Client: The target is a DUF2087 domain-containing protein from Brevibacterium, possibly a single domain of it, and the binder is a 63-residue minibinder.

Target sequence: MTTHSDFKKLVRARMERTGENYTSALAALNLDRDAARAQHERLIRSHFEDGRLEDGRLLRIPARRRPRFAVVLELLARFEPGATYSESQVNAILREVHEDVAHLRRELVDYRLLERDSRGTYWVTATAPVRDANEAQETGDWERIWLPEFLGGAQR

Starting binder: MEISAKKRGDRVYVSVGEEELIFPATKSLERNERVFRRLGLFKKDERKMYELLEMIEKELAKQ

Predicted starting complex, target first:
């Protein structure tokens, strides 16, 4: 319900910055989001079996950091914000993606997208992590746009 | 396979056989269902899954 109101604030902020009317600012924000999503998909689609990002297997963990982080975002999307998971449940979800479960789990934790406590309970981070300049080069635009939506209850 | 749901404070504690899950005590049954499906907890018995979702809903309605 409030998600729609938050998007309107982004549109109006763009209107103030650019002088665009509401319709033009809305269209531009949607184009920016669509472009970022398309770039994200182009970066990693060939890494997933049959190009299935949402539920497909990962053919190979990318060696380069930029595509590897993009894969990590797709892994995060398989978890539900607000729920808690045991380590075995995290592993069960990741095992459907790739055999090297420990590597995938470590990436999610190292990038602060999944959090854990000393008892081995995991959850999706409550707030988007702050990215310094070096990290931002590796994480790109899709995280910046998508992660707040995902944490606020949007799907994907 | 046994199922249960119990609200305790701001959480709902859910059991499916030997699996345990904890959700926020908020009415978002779609999110609960997504977790159940992703974990494959009800692959052969979706009727049981909907029974559990009803149990969660009833727990959430308690004052």
């Amino acid at each position: 319900m409030t998600t729609h109101s938050d998007f309107k604030k982004l549109v109006r902020a763009r209107m103030e910055r650019t002088g665009e009317n509401y319709t033009s600012a809305l269209a531009a924000l949607n184009l920016d989001r669509d472009a970022a999503r398309a770039q994200h998909e182009r970066l990693i689609r060939s890494h997933f079996e049959d190009g299935r990002l949402e539920d497909g297997r990962l053919l190979r963990i990318p060696a380069r950091r930029r595509p590897r982080f993009a894969v990590v975002l797709e892994l995060l999307a398989r978890f539900e914000p607000g729920a808690t998971y045991s380590e075995s449940q995290v592993n069960a979800i990741l095992r459907e993606v790739h055999e090297d479960v420990a590597h995938l789990r470590r990436e999610l934790v190292d990038y602060r997208l999944l959090e854990r406590d000393s008892r081995g309970t995991y959850w999706v981070t409550a707030t988007a992590p702050v990215r310094d300049a070096n990290e931002a080069q590796e994480t790109g635009d899709w995280e910046r746009i998508w992660l707040p939506e995902f944490l606020g209850g949007a799907q994907r | 396979m046994e199922i249960s749901a119990k609200k305790r404070g701001d959480r709902v504690y859910v059991s499916v056989g030997e699996e345990e899950l904890i959700f926020p005590a908020t009415k978002s049954l779609e999110r609960n269902e997504r977790v159940f499906r992703r974990l494959g907890l009800f692959k052969k018995d979706e009727r049981k899954m909907y029974e559990l979702l009803e149990m969660i809903e009833k727990e959430l309605a308690k004052q």

Where do they meet?

Consultant: Around the target's strand at Ala83 to Tyr85, the preceding loop from Glu80 to Gly82, and the helical residues Arg78, Gln89 and Ile93, with Gln155 nearby. The binder presents its third strand and first helix. All structures and binding effects here are inferred by computation, not observed.

Client: What does R38Y do? The binder's Arg38 rests against the target's Ile93 and Arg78, despite sharing the latter's charge.

Consultant: Predicted affinity decreases sharply, and no reliable binding pose emerges. Removing the charge repulsion might seem helpful, but a rigid ring probably cannot fit where the long, flexible arginine does.

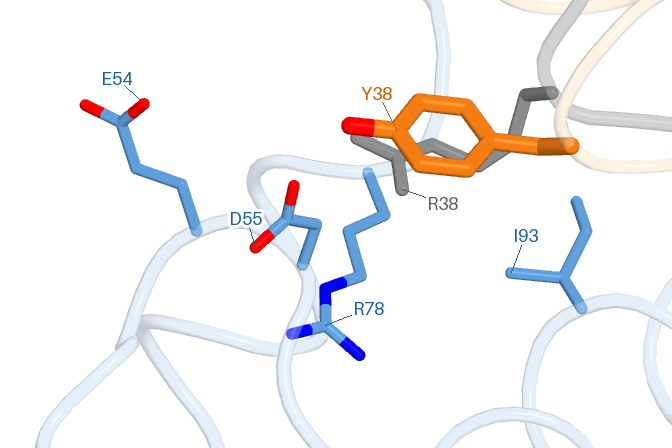
R38Y near the target's Glu54, Asp55, Arg78 and Ile93, with the old side chain gray, the new one orange and target residues blue. Dashes in these pictures mark polar contacts in a single prediction; the text goes by what most predictions agree on, which may be fewer bonds.

Client: And E19R? Glu19, on the binder's strand, hydrogen-bonds to the target's Gln89.

Consultant: This mutant is predicted to bind much more weakly, with no dependable placement on the target. Arginine reverses the charge and cannot accept a hydrogen bond as glutamate does, which may explain the loss.

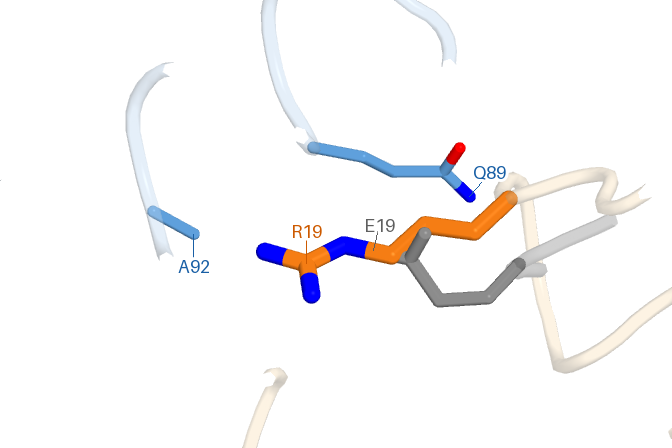
E19R beside the target's Gln89 and Ala92.

Client: The binder's Arg31 lies against the target's Glu80 and forms a salt bridge with it. What about R31F?

Consultant: The predicted effect is strongly negative, and the complex has no trustworthy model. Phenylalanine offers the acid no positive charge, so an anchor is probably lost.

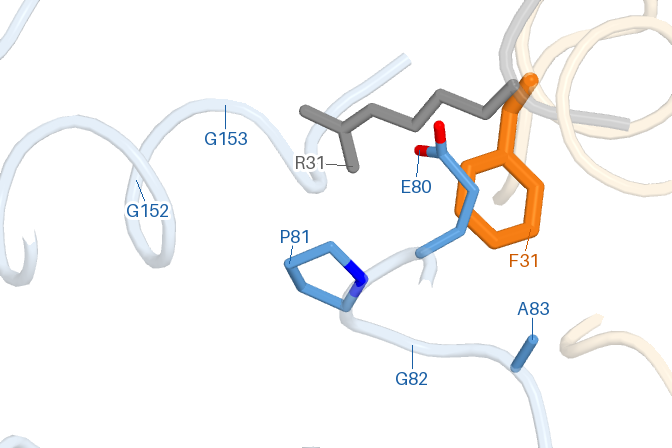
R31F with the target's Glu80 to Ala83, Gly152 and Gly153.

Client: How does E20Q fare? The binder's Glu20 has a backbone hydrogen bond to the target's Gln89.

Consultant: Predicted affinity is essentially unchanged, so the starting design remains the current lead. The bond persists, presumably because it does not involve this side chain. The binder's Arg38 also gains a hydrogen bond to the backbone of the target's Glu54, without evident benefit.

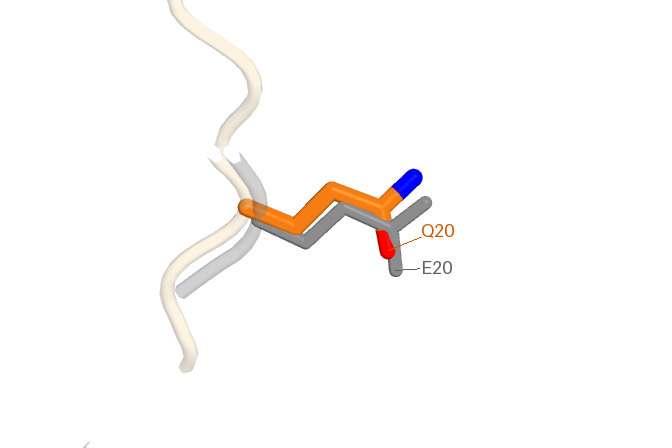
E20Q, with no target residue close enough to draw.

Client: What about L39F, where the binder's leucine nestles against the target's Gln89 and Ile93?

Consultant: It is predicted to bind far more weakly and finds no convincing pose. Both side chains are hydrophobic, so the likely difficulty is the shape of the broad, flat ring.

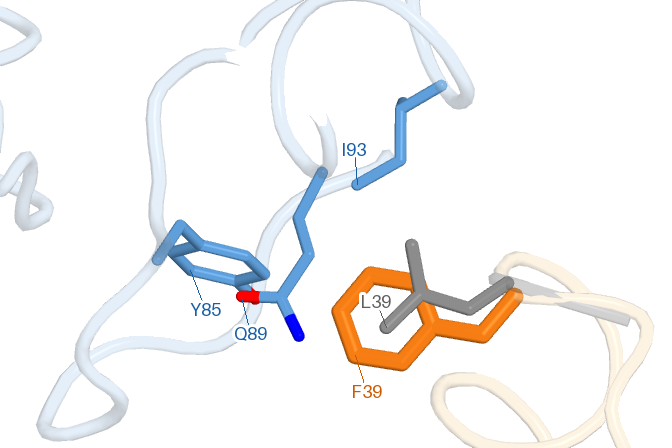
L39F near the target's Tyr85, Gln89 and Ile93.

Client: The binder's Leu21 only grazes the target's Thr84 and Gln89. What happens with L21F?

Consultant: Predicted affinity decreases a great deal. The ring does settle against Gln89, and the binder's Arg11 hydrogen-bonds to the backbone of the target's Gly82, but its Arg38 loses contact with Ile93. The added bulk may nudge the helix out of position.

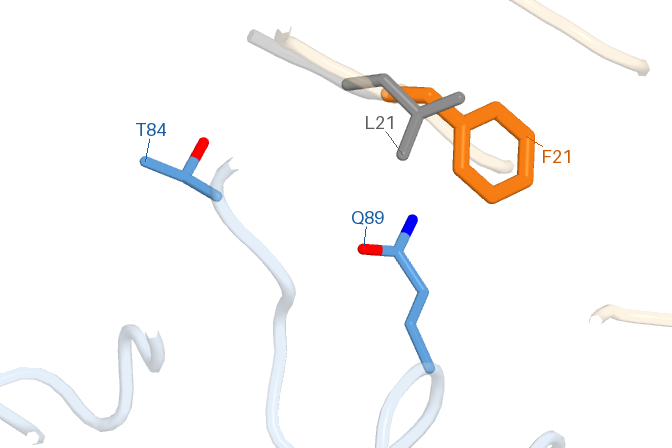
L21F beside the target's Thr84 and Gln89.

Client: And V35Y? Val35, in the binder's helix, sits against the target's Glu80.

Consultant: The predicted effect is negative. Tyrosine keeps that contact and reaches the target's Ala83 and Tyr85. Elsewhere, the binder's Leu39 meets Tyr85, its Arg38 bonds to the Glu54 backbone, and its Lys43 forms a salt bridge with Glu96. These gains do not explain the result; more contact need not mean a better fit.

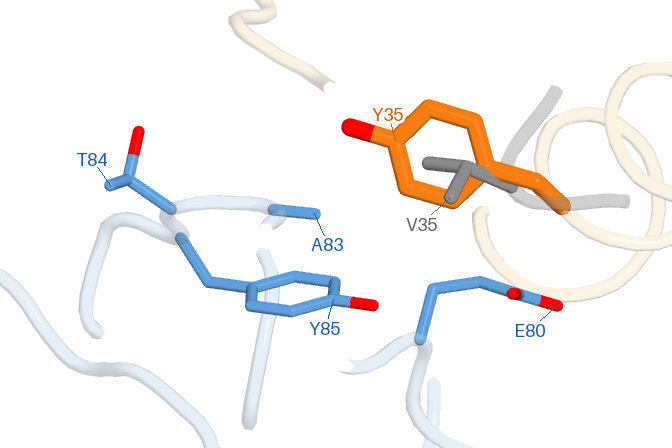
V35Y with the target's Glu80, Ala83, Thr84 and Tyr85.

Client: The binder's Ile22 pairs backbone to backbone with the target's Thr84 and makes a further backbone hydrogen bond to it. What does I22L do?

Consultant: The mutant is predicted to bind much more weakly. The pairing survives, but the further bond goes. The binder also loses Phe23's contact with Ala83, Arg34's salt bridge with Glu80 and Arg38's contact with Ile93, while its Arg11 reaches Gly82 and its Leu21 meets Tyr85. Isoleucine branches next to the backbone, which favors strands, so it may hold this edge in shape better than leucine.

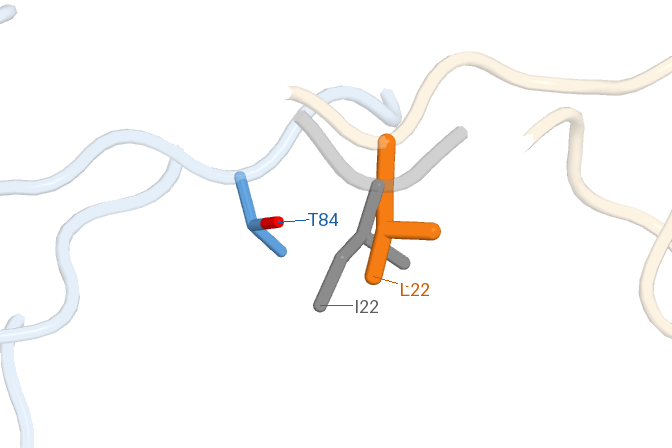
I22L beside the target's Thr84.

Client: What about R34I? The binder's Arg34 forms a salt bridge with the target's Glu80, and both touches and hydrogen-bonds to Gln155.

Consultant: Predicted affinity decreases. Isoleucine makes no lasting contact with the target, probably being too short and nonpolar to engage either partner.

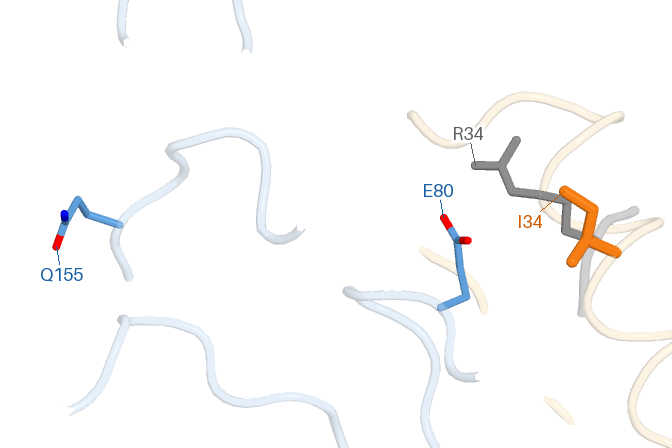
R34I near the target's Glu80 and Gln155.

Client: How about R31H, replacing the binder arginine that pairs with the target's Glu80?

Consultant: It is predicted to bind more weakly. The binder adopts a different pose, where histidine merely brushes the target's Glu20, Ala28 and Leu31. Histidine is shorter and mostly uncharged, so, as with phenylalanine, the missing salt bridge is a plausible cause.

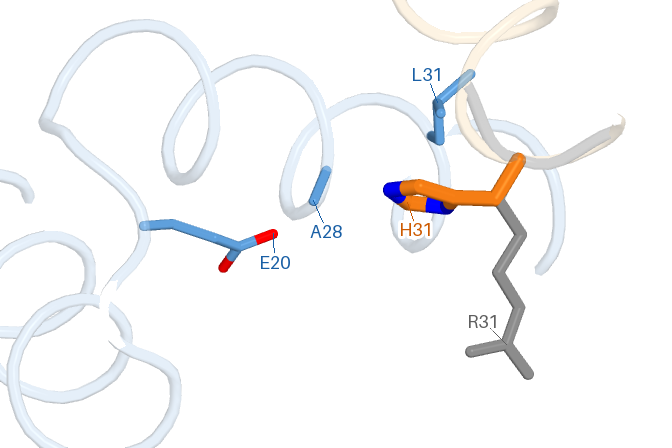
R31H near the target's Glu20, Ala28 and Leu31, with the old binder laid onto the new pose.

Client: V35I adds one carbon to the binder valine touching the target's Glu80. What follows?

Consultant: The predicted effect is strongly negative, although isoleucine still touches Glu80. The contacts leave this unexplained, and size alone cannot be the answer, since the larger tyrosine costs less.

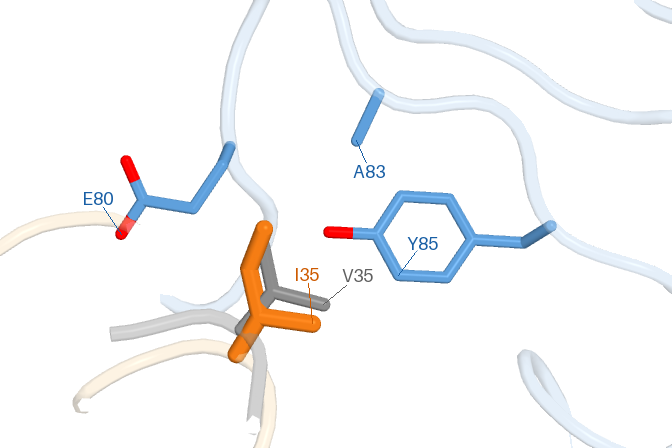
V35I with the target's Glu80, Ala83 and Tyr85.

Client: And R38K, which keeps the binder's positive charge beside the target's Arg78 and Ile93?

Consultant: Predicted affinity decreases steeply, and no credible pose appears. Together with the tyrosine result, this suggests that arginine's reach and flat guanidinium group matter, beyond simply carrying a charge.

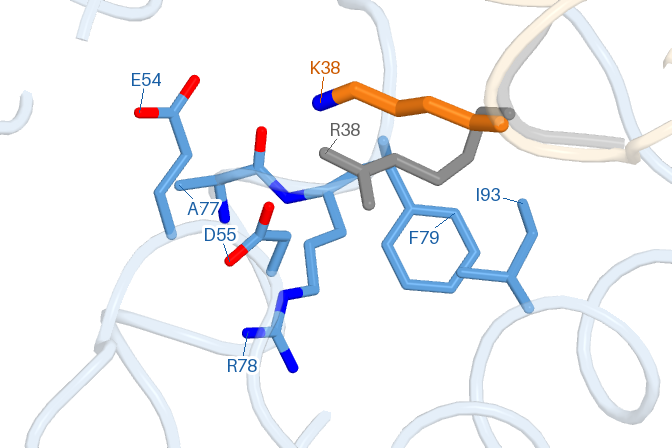
R38K among the target's Glu54, Asp55, Ala77, Arg78, Phe79 and Ile93.

Client: Lys27, in a binder loop, has no stable contact with the target. What does K27V do?

Consultant: This mutant is predicted to bind more tightly and becomes the current lead. Valine rests against the target's Glu80, and the binder's Arg38 hydrogen-bonds to the Glu54 backbone. That bond also appears in mutants that do not improve, so the likelier cause is a compact side chain adding contact where a mobile lysine offers little.

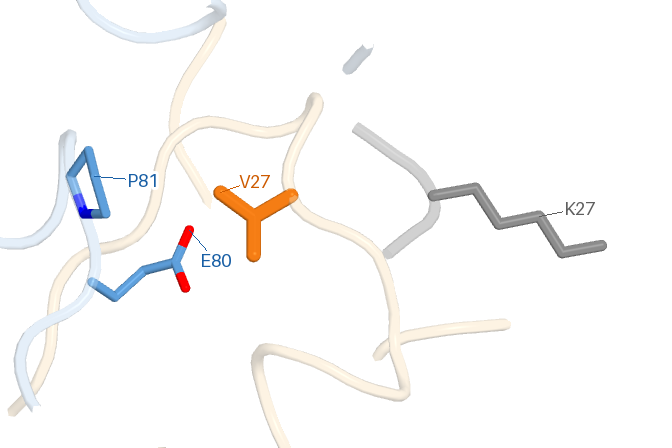
K27V beside the target's Glu80 and Pro81, with the old binder laid onto the new pose.

Client: With Val27 in place, what about L39M, at the binder leucine touching the target's Gln89 and Ile93?

Consultant: Against the current lead, the predicted effect is strongly negative. Methionine keeps both contacts, while the binder's Arg38 shifts away from the charge of the target's Arg78 and bonds to the Ala77 backbone. Nothing there clearly explains the loss, though this and phenylalanine both suggest a preference for leucine's shape.

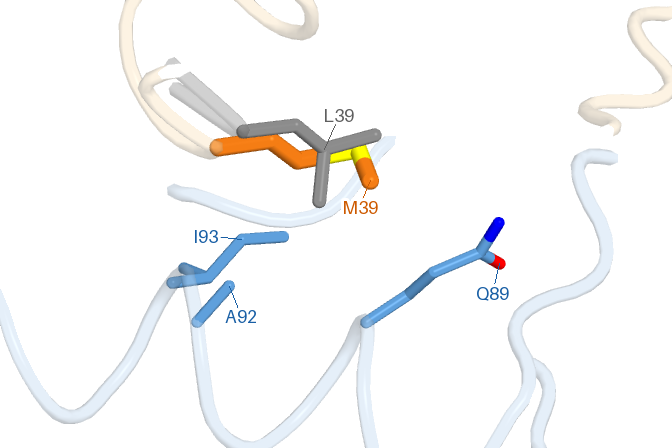
L39M near the target's Gln89, Ala92 and Ile93.

Client: What does V35D do to the binder position that lies against the target's Glu80?

Consultant: It is predicted to bind far more weakly, with no reliable pose. Aspartate would put one acid against another, probably adding repulsion at a position already sensitive to replacement.

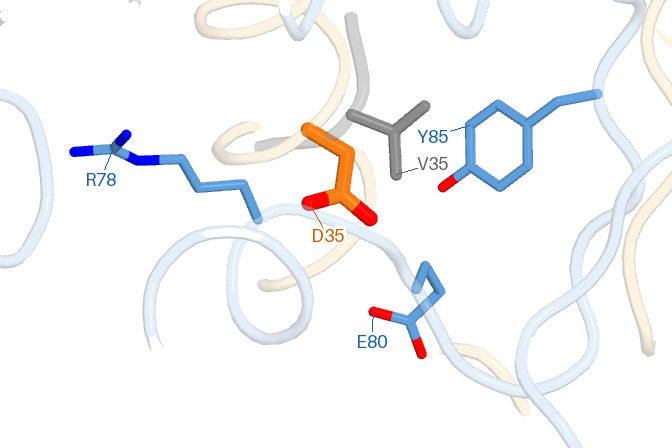
V35D laid onto the earlier design's pose, near the target's Arg78, Glu80 and Tyr85.

Client: Pro24, on the binder's strand, touches the target's Gly82. How does P24D fare?

Consultant: Predicted affinity increases, making this mutant, which retains Val27, the current lead. Asp24 still touches Gly82 and adds a backbone-to-backbone hydrogen bond with it. The binder's Val27 moves from Glu80 to Gly82, its Arg31 bonds to the Pro81 backbone, and its Arg34 settles against Glu80. Proline lacks a backbone NH, so the gain may come from extending the strand pairing rather than from aspartate's charge.

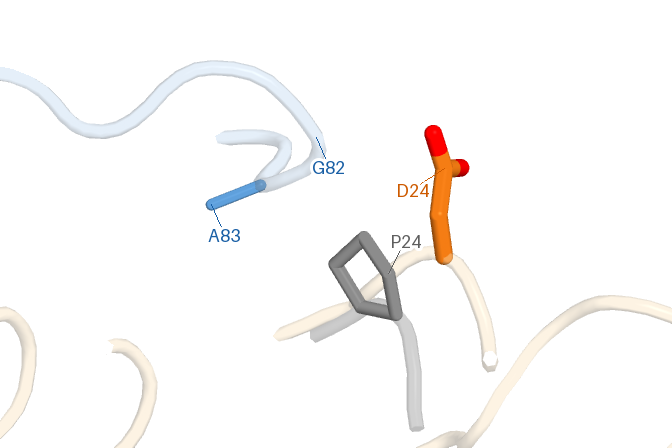
P24D beside the target's Gly82 and Ala83.

Client: And E20H, where the binder's backbone bonds to the target's Gln89?

Consultant: The predicted effect is neutral, and the current lead stays. The bond remains, as it does with glutamine, again suggesting that this side chain matters little.

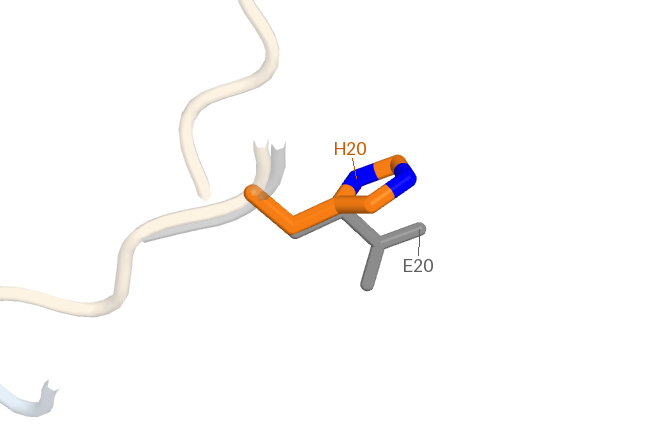
E20H, with no target residue near enough to show.

Client: What about L21Y, at the binder leucine lightly touching the target's Thr84 and Gln89?

Consultant: Predicted affinity decreases greatly, and the binder has no convincing placement. As with phenylalanine, an aromatic ring may crowd the interface, even though leucine makes so little contact.

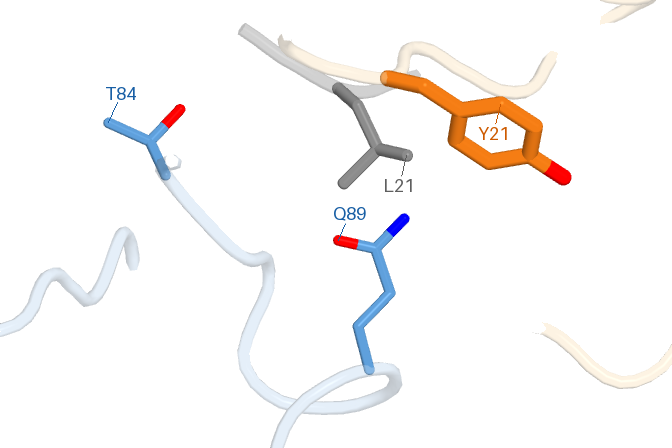
L21Y laid onto the earlier design's pose, beside the target's Thr84 and Gln89.

Client: Which design comes out best overall?

Consultant: The one carrying the substitutions P24D/K27V. It is predicted to bind much more tightly than the starting design, with a confidently modelled interface.

Final binder: MEISAKKRGDRVYVSVGEEELIFDATVSLERNERVFRRLGLFKKDERKMYELLEMIEKELAKQ

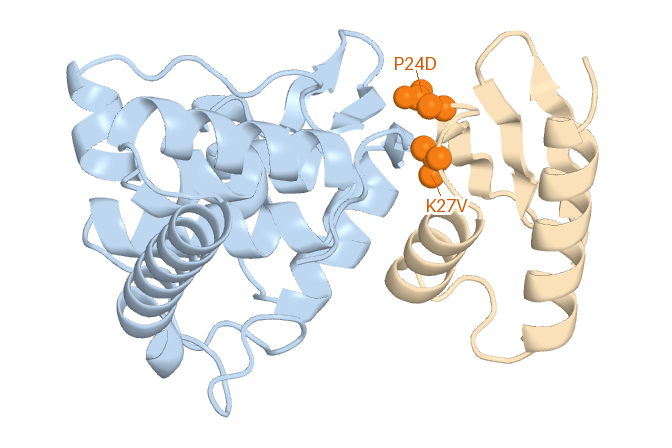
The final complex, with the target pale blue, the binder pale orange and the side chains that differ from the start as orange spheres.

Client: So what does this target want from a binder?

Consultant: The predictions favor a strand that pairs with the target's Thr84 and Gly82, using the binder's strand-forming Ile22 and a residue with a free backbone NH at 24, such as aspartate. The binder's Phe23 covers Ala83, its compact Val27 meets Gly82, and its Glu19 hydrogen-bonds to Gln89. Position 20 contributes through its backbone and tolerates glutamine or histidine.

On the binder's helix, they favor Arg31 and Arg34 for salt bridges to the target's Glu80, with Val35 alongside, Arg38 against Arg78 and Ile93, and Leu39 against Gln89 and Ile93. They argue against aromatic rings at binder positions 21, 31, 35, 38 and 39, a positive charge at 19, an acid at 35, and giving up either salt bridge. Even conservative substitutions at 22, 35, 38 and 39 are predicted to weaken binding greatly.